# A nanobody against a Paraburkholderia ABM domain protein

A tryptophan on a helix marks this site on an ABM domain-containing protein from Paraburkholderia. The binder is a nanobody whose framework and CDR3 gather around that ring.

Target sequence: MIRINTNGTEAWMIVAIGRFYLRADNISHFEAAWLRVCPLFTNKPGYRGHRLGPQCEDEGCYVLEVEWDSLDAQSAFMMHGDFQTFLHALWPYFSADPDLYHFEPLAQPSRFPAI

Starting nanobody: QVQLQESGGGLVQPGGSLRLSCAASGFTSGNAYDSWVRQAPGEGREWVSTIDVNTGSTYYADSVEGRFTIARDNVKNTLYLLMDSLKSDDTAVYYCARITIRGPTTMKFYWGQGTQVTVSS

A model of the two together, with the target as the first chain:
Amino acid sequence: MIRINTNGTEAWMIVAIGRFYLRADNISHFEAAWLRVCPLFTNKPGYRGHRLGPQCEDEGCYVLEVEWDSLDAQSAFMMHGDFQTFLHALWPYFSADPDLYHFEPLAQPSRFPAI
Amino acid sequence: QVQLQESGGGLVQPGGSLRLSCAASGFTSGNAYDSWVRQAPGEGREWVSTIDVNTGSTYYADSVEGRFTIARDNVKNTLYLLMDSLKSDDTAVYYCARITIRGPTTMKFYWGQGTQVTVSS
Repeated sequence: MIRINTNGTEAWMIVAIGRFYLRADNISHFEAAWLRVCPLFTNKPGYRGHRLGPQCEDEGCYVLEVEWDSLDAQSAFMMHGDFQTFLHALWPYFSADPDLYHFEPLAQPSRFPAI
Repeated sequence: QVQLQESGGGLVQPGGSLRLSCAASGFTSGNAYDSWVRQAPGEGREWVSTIDVNTGSTYYADSVEGRFTIARDNVKNTLYLLMDSLKSDDTAVYYCARITIRGPTTMKFYWGQGTQVTVSS
């Protein structure tokens, strides 16, 4: 089955979700490191936007949402040298393996666009 | 089954040197990164250095670049951190860690138990 969305031919974007588990004493250090290194992925081909914040139900879990043109675009970033710098600045603060997954949103967004 | 075990910590004077070791066992081949991370008392964890297990590429935090050297002996499956020109700010528990990546959704993080480094003035 071929999916056609409102913006064209194939899948028009994907959303990557990461859930990162942190110890309470690492939260402020994680946030500072995040601000330093998030530019490393926001300047890559296929990046569209992101949001990061603590999960409302568990403040020790941070949820990252990243919009990419395609899974190939995210995979290209993961093979880029800057991914190493990005990853290694953040993962020392994790208390458990992250949950990582992707989904293809329906053609119309269900939320207001970021300002 | 998988295990990381650090050794080589101890008490050293400022300006001195130490070599830390981390023996790894139980890991399968694949994309992996070996790292040193430290934590001083009452502080958060601080990334120190990383080596790509496959390519040998190395990365250092600004606070240690030029003073610390990360290396790996692939035959012994052992990670090293050579620390030179030690300062009191380097006092911490040092952990080795391995990240394995098996695609965009499968990352696993393995930590050692830590070894204490104390630089006394």

The tryptophan is target W91, with Q84, L87 and H88 along the same helical face and a strand carrying L100 and H102 nearby. Numbering is sequential along each chain, with no antibody scheme. All structures and outcomes here are computed, and none has been confirmed by experiment. Each round mutates the current lead, the best nanobody so far, and is judged against it.

## CDR1 and CDR2 along the helix

Q: Binder T50 lies against target H88 and hydrogen-bonds to it. Would T50L change predicted binding?

A: Yes, it weakens, and the starting design remains the current lead. The variant cannot be placed reliably on the target. Leucine is bulkier and has no hydroxyl, so crowding or a lost hydrogen bond may be responsible.

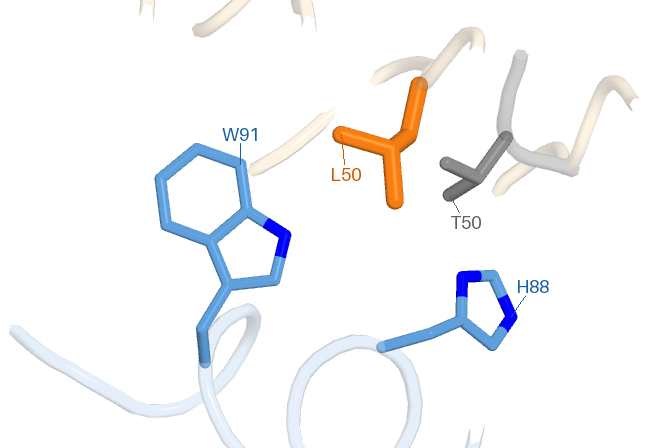
T50L beside target H88 and W91, with the old side chain gray, the new one orange and target residues blue. In every panel, a dashed line is a polar contact in that particular model; some don't hold up in repeat predictions, and the text doesn't count them.

Q: Binder Y33 touches target Q84 and H88, hydrogen-bonding to Q84. How does predicted affinity change with Y33F?

A: It holds about steady, and Y33 stays. Phenylalanine keeps the ring without the hydroxyl, which suggests the hydroxyl adds little, though the variant's placement is too uncertain to confirm this.

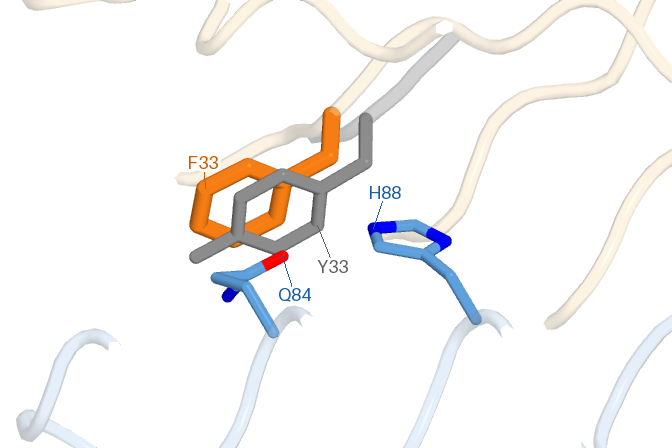
Y33F with target Q84 and H88.

## CDR3 and the rim of the site

Q: Binder P104 touches target M78. Is P104L expected to increase affinity?

A: Yes, a large increase is expected, and the mutation is carried forward. L104 keeps target M78 and also reaches L71, S75 and H102. Elsewhere, binder M107 gains target P98, while binder R45 loses a hydrogen bond to the backbone of target P92. Leucine's longer nonpolar side chain probably covers a patch that proline only begins to reach.

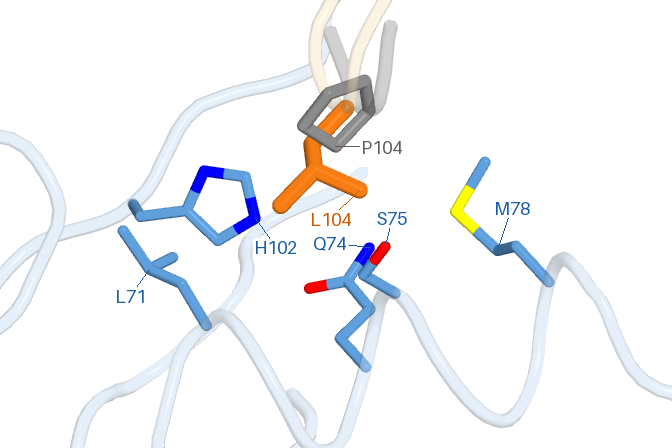
P104L with target L71, Q74, S75, M78 and H102.

Q: Binder T105 rests on target L100. What is the predicted consequence of T105D for binding?

A: Decline, and a large one, so T105 stays. Aspartate only grazes target L100, and binder S35, V37 and L104 lose contact with target W91, P92 and H102, respectively. Such scattered losses suggest that this variant sits differently on the target.

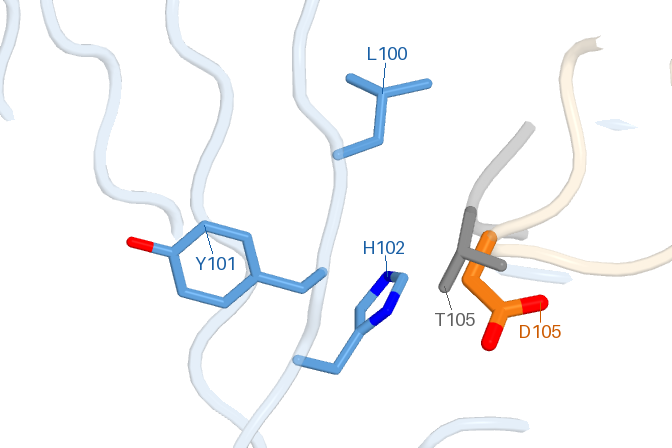
T105D with target L100, Y101 and H102.

Q: Binder I99 lies against target L87 and W91. Would I99R be predicted to bind any differently?

A: Yes, more strongly, and it becomes the current lead. R99 keeps both contacts and adds a hydrogen bond to target Q84. Binder Y59 gains target H88, while binder F109 loses its packing against target D97. Arginine plausibly suits this mixed surface because its hydrocarbon stem covers nonpolar residues while its tip reaches a polar one.

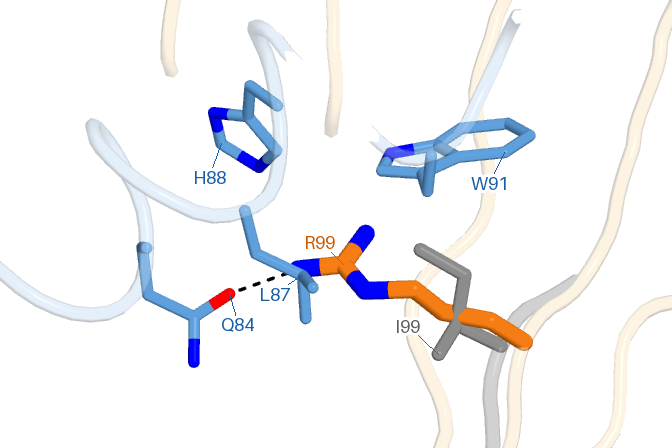
I99R with target Q84, L87, H88 and W91.

Q: Binder N31, in CDR1, has no consistent contact with the target. What happens to predicted affinity with N31R?

A: It stays about level, and N31 is kept. Arginine just brushes target M79, probably too lightly to matter. Binder R45 loses a backbone hydrogen bond to target N26, and binder M107 parts from target P98, with no evident net cost.

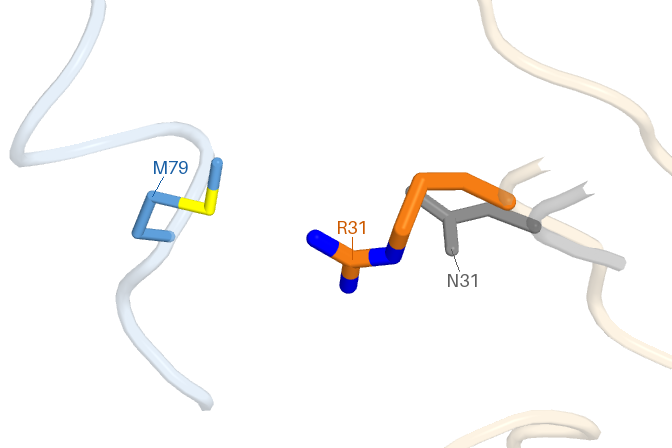
N31R with target M79.

Q: Is T105I, replacing the threonine that rests on target L100, expected to increase affinity?

A: No; a large decrease is expected, and the current lead stands. Isoleucine still meets target L100, but binder L104 loses target L71, and binder R45 loses target R23 and N26. The larger side chain may shift the loop at its neighbors' expense.

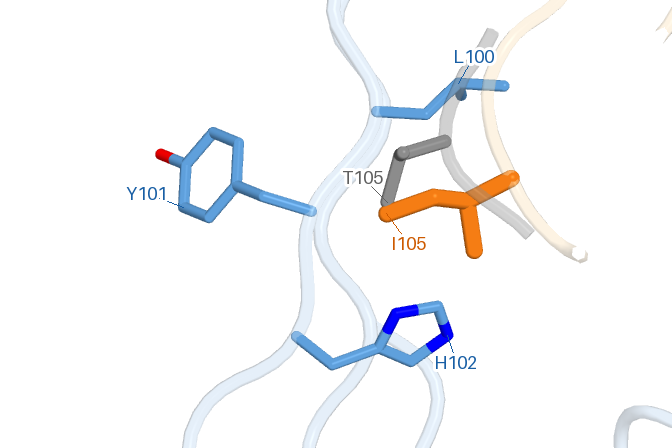
T105I with target L100, Y101 and H102.

Q: Binder L104 nestles among target L71, S75, M78 and H102. What verdict describes the predicted effect of L104Y on binding?

A: Decline. Leucine stays. Tyrosine makes a hydrogen bond to target S75 but gives up leucine's packing, which suggests that a long, flat ring fits this patch less well than a compact aliphatic group.

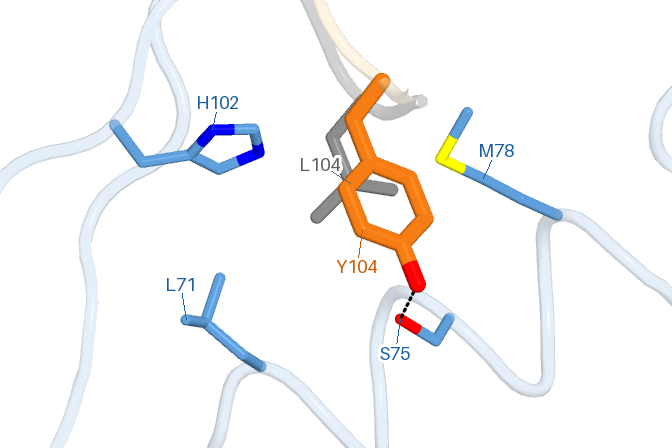
L104Y with target L71, S75, M78 and H102.

## Around target W91 and the neighboring strand

Q: Binder Y59 touches target Q84 and H88, and binder M107 touches target L87, P98 and L100. Would Y59Q with M107D alter predicted binding?

A: Yes, it becomes far weaker, and neither is kept. No dependable bound structure emerges. Removing an aromatic ring and putting a charge among nonpolar residues could each be costly, but their effects cannot be separated.

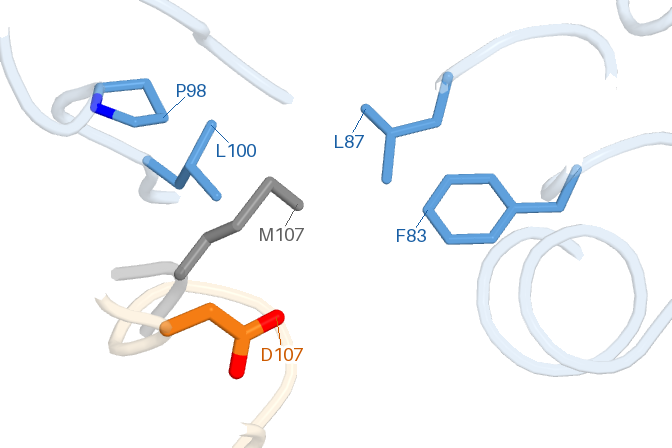
M107D, with the variant laid onto the earlier design's pose, beside target F83, L87, P98 and L100.

Q: Binder F109 sits against target W91, F94 and P98, with a backbone hydrogen bond to D97. How does predicted affinity respond to F109Y?

A: It falls sharply, so F109 stays. The variant's contacts are uncertain. One possibility is that this nonpolar cluster offers neither room nor a partner for the added hydroxyl.

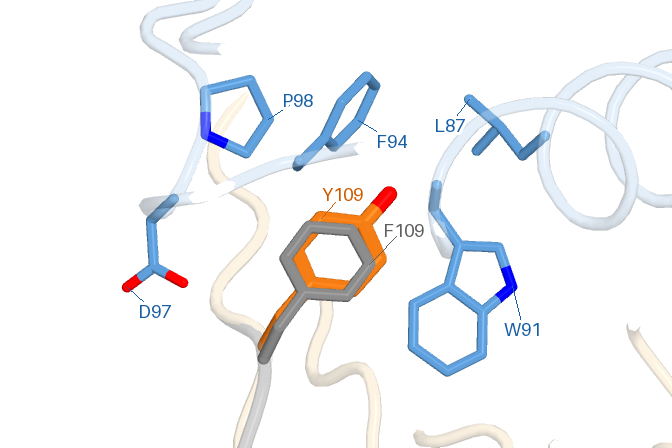
F109Y with target L87, W91, F94, D97 and P98.

Q: Binder R99 engages target Q84, L87 and W91, while binder F109 meets target W91, F94, D97 and P98. Is R99A with F109M expected to raise affinity?

A: No; a large drop is expected, and both are set aside. A99 retains only target W91. M109 keeps most of the ring's partners but trades target P98 for A96, and contacts shift at several other binder positions. The lost hydrogen bond to target Q84 and thinner packing may both contribute.

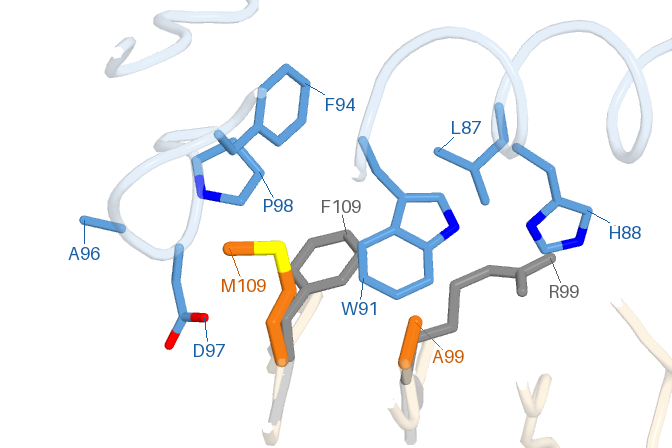
R99A and F109M with target L87, H88, W91, F94, A96, D97 and P98.

Q: What is predicted for binding when T105M replaces the threonine against target L100?

A: Decline, by a wide margin, leaving the current lead unchanged. Methionine reaches target M78, L100 and H102, yet binder L104 loses target L71, binder M107 swaps target P98 for F83, and binder R45 loses its bond to target N26. The extra reach may displace neighbors from more useful contacts.

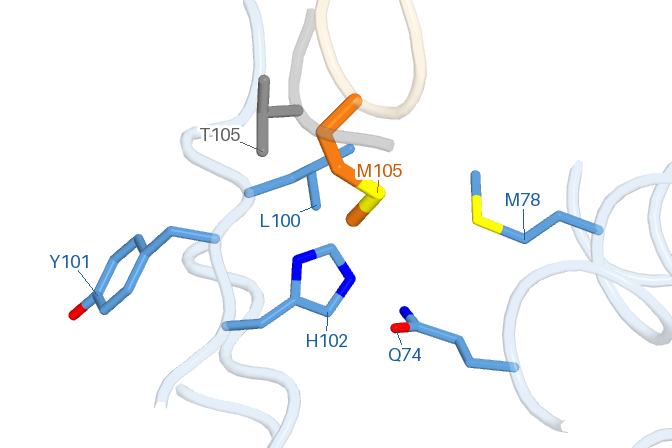
T105M with target Q74, M78, L100, Y101 and H102.

Q: Binder A97 touches target W91. Would A97I make a difference to predicted binding?

A: Yes, it is much weaker, and alanine stays. I97 has no lasting target contact, binder Y33 loses its hydrogen bond to target Q84, and binder R45 loses target R23 and N26. The space beside the tryptophan probably fits a methyl group but not a bulky branch.

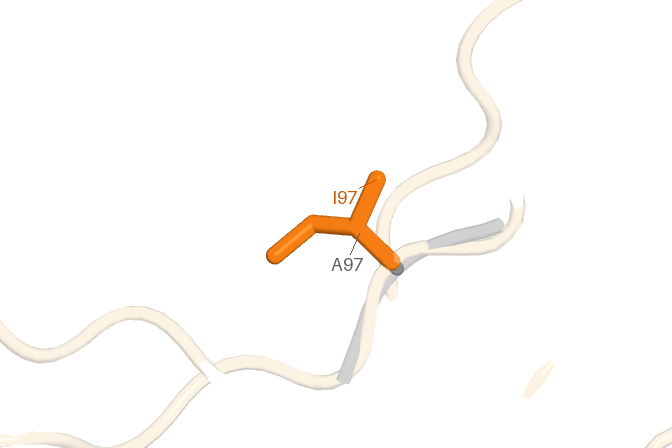
A97I, with the old binder laid onto the new pose and no target residue near enough to draw.

Q: Binder T105 and M107 share target L100, and M107 also meets target L87 and P98. How does predicted affinity change with T105M plus M107Y?

A: It falls steeply, and neither is adopted. The variant has no reliable placement. T105M alone already brings a large predicted loss, so the tyrosine's own effect is unclear.

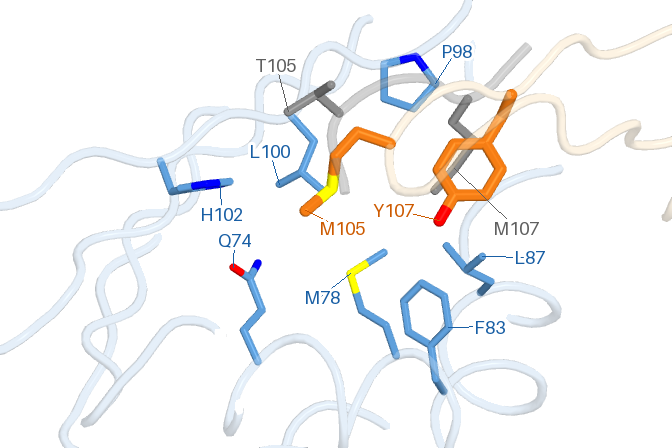
T105M and M107Y with target Q74, M78, F83, L87, P98, L100 and H102.

## Across the CDR loops

Q: Binder A32 makes no consistent target contact, and binder T105 rests on target L100. Is A32I with T105D expected to increase affinity?

A: Yes, an increase is expected, and both join the current lead. I32 still has no regular partner on the target, and D105 only skims target L100. Binder L104 loses target H102, and binder R45 its bond to target N26. These contacts do not explain the gain. I32 might reshape the loops from within, but the earlier T105D variant also lacked R99, so A32I cannot take sole credit.

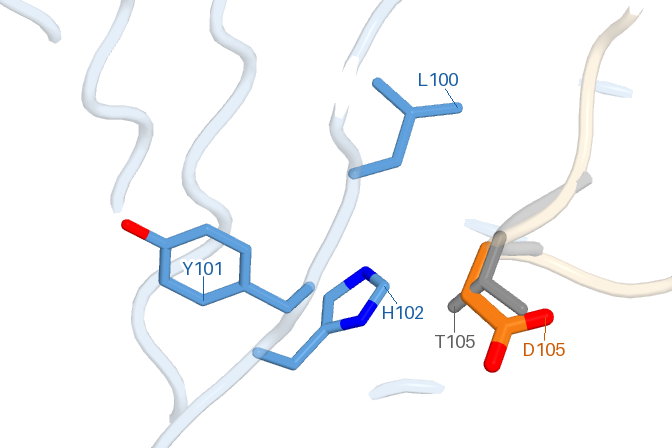
T105D with target L100, Y101 and H102.

Q: Binder D105 skims target L100, and binder F109 lies against target W91, F94 and P98. What word sums up predicted binding after D105R with F109L?

A: Decline, a steep one, so neither is kept. R105 only brushes the target strand, and L109 misses target P98. Binder K108 gains a salt bridge to target D97, but binder R99 and M107 lose target L87, and binder I101 loses target F83. Looser nonpolar packing may be the cause, arising from either mutation or both.

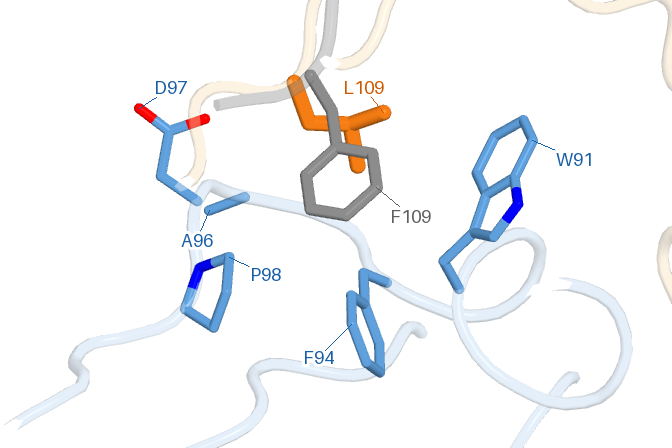
F109L with target W91, F94, A96, D97 and P98.

Q: Binder Y33 touches and hydrogen-bonds to target Q84, and binder Y59 covers target Q84 and H88. Would Y33A with Y59G change predicted binding?

A: Yes, it is far weaker, and both tyrosines stay. The bound arrangement is uncertain. Removing both rings probably uncovers this part of the helix, though neither loss is isolated.

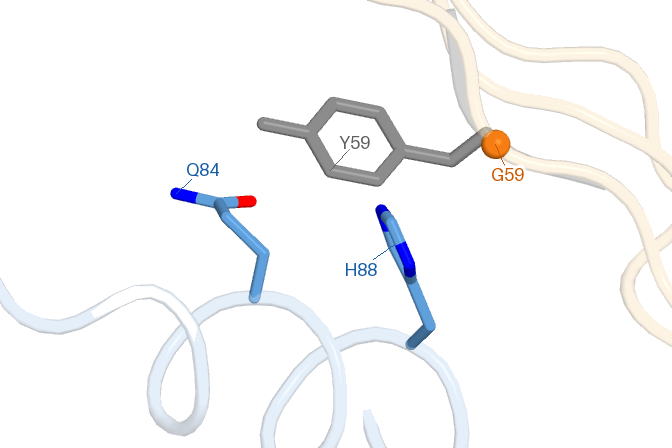
Y59G, with the variant laid onto the earlier design's pose, beside target Q84 and H88.

## The whole interface

The best design carries A32I, I99R, P104L and T105D. It is predicted to bind far more strongly than the start, and its interface is modelled with confidence.

Its sequence: QVQLQESGGGLVQPGGSLRLSCAASGFTSGNIYDSWVRQAPGEGREWVSTIDVNTGSTYYADSVEGRFTIARDNVKNTLYLLMDSLKSDDTAVYYCARRTIRGLDTMKFYWGQGTQVTVSS

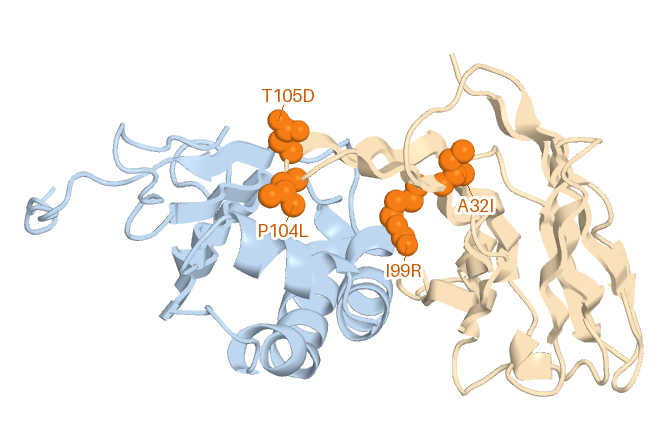
The final complex, with the target pale blue, the binder pale orange and side chains that differ from the start as orange spheres.

Q: What does this target want from a binder?

A: The predictions favor a close fit around target W91, supplied by binder S35, V37, A97, R99, F109 and W111. Within that group, they favor a small residue at 97, phenylalanine at 109, and arginine at 99, which also reaches target Q84. Leucine at binder 104 best suits the patch of target L71, S75 and M78. Toward target Q84 and H88, the preferred design keeps a small hydrogen-bonding residue at binder 50 and aromatic rings at 33 and 59, although the case for those rings, and for binder M107, rests mainly on paired mutations.

The predictions disfavor leucine at binder 50, extra bulk at 97, tyrosine at 104 or 109, and larger nonpolar side chains at 105. Aspartate at 105 depends on context and is favored here only alongside binder I32 and R99.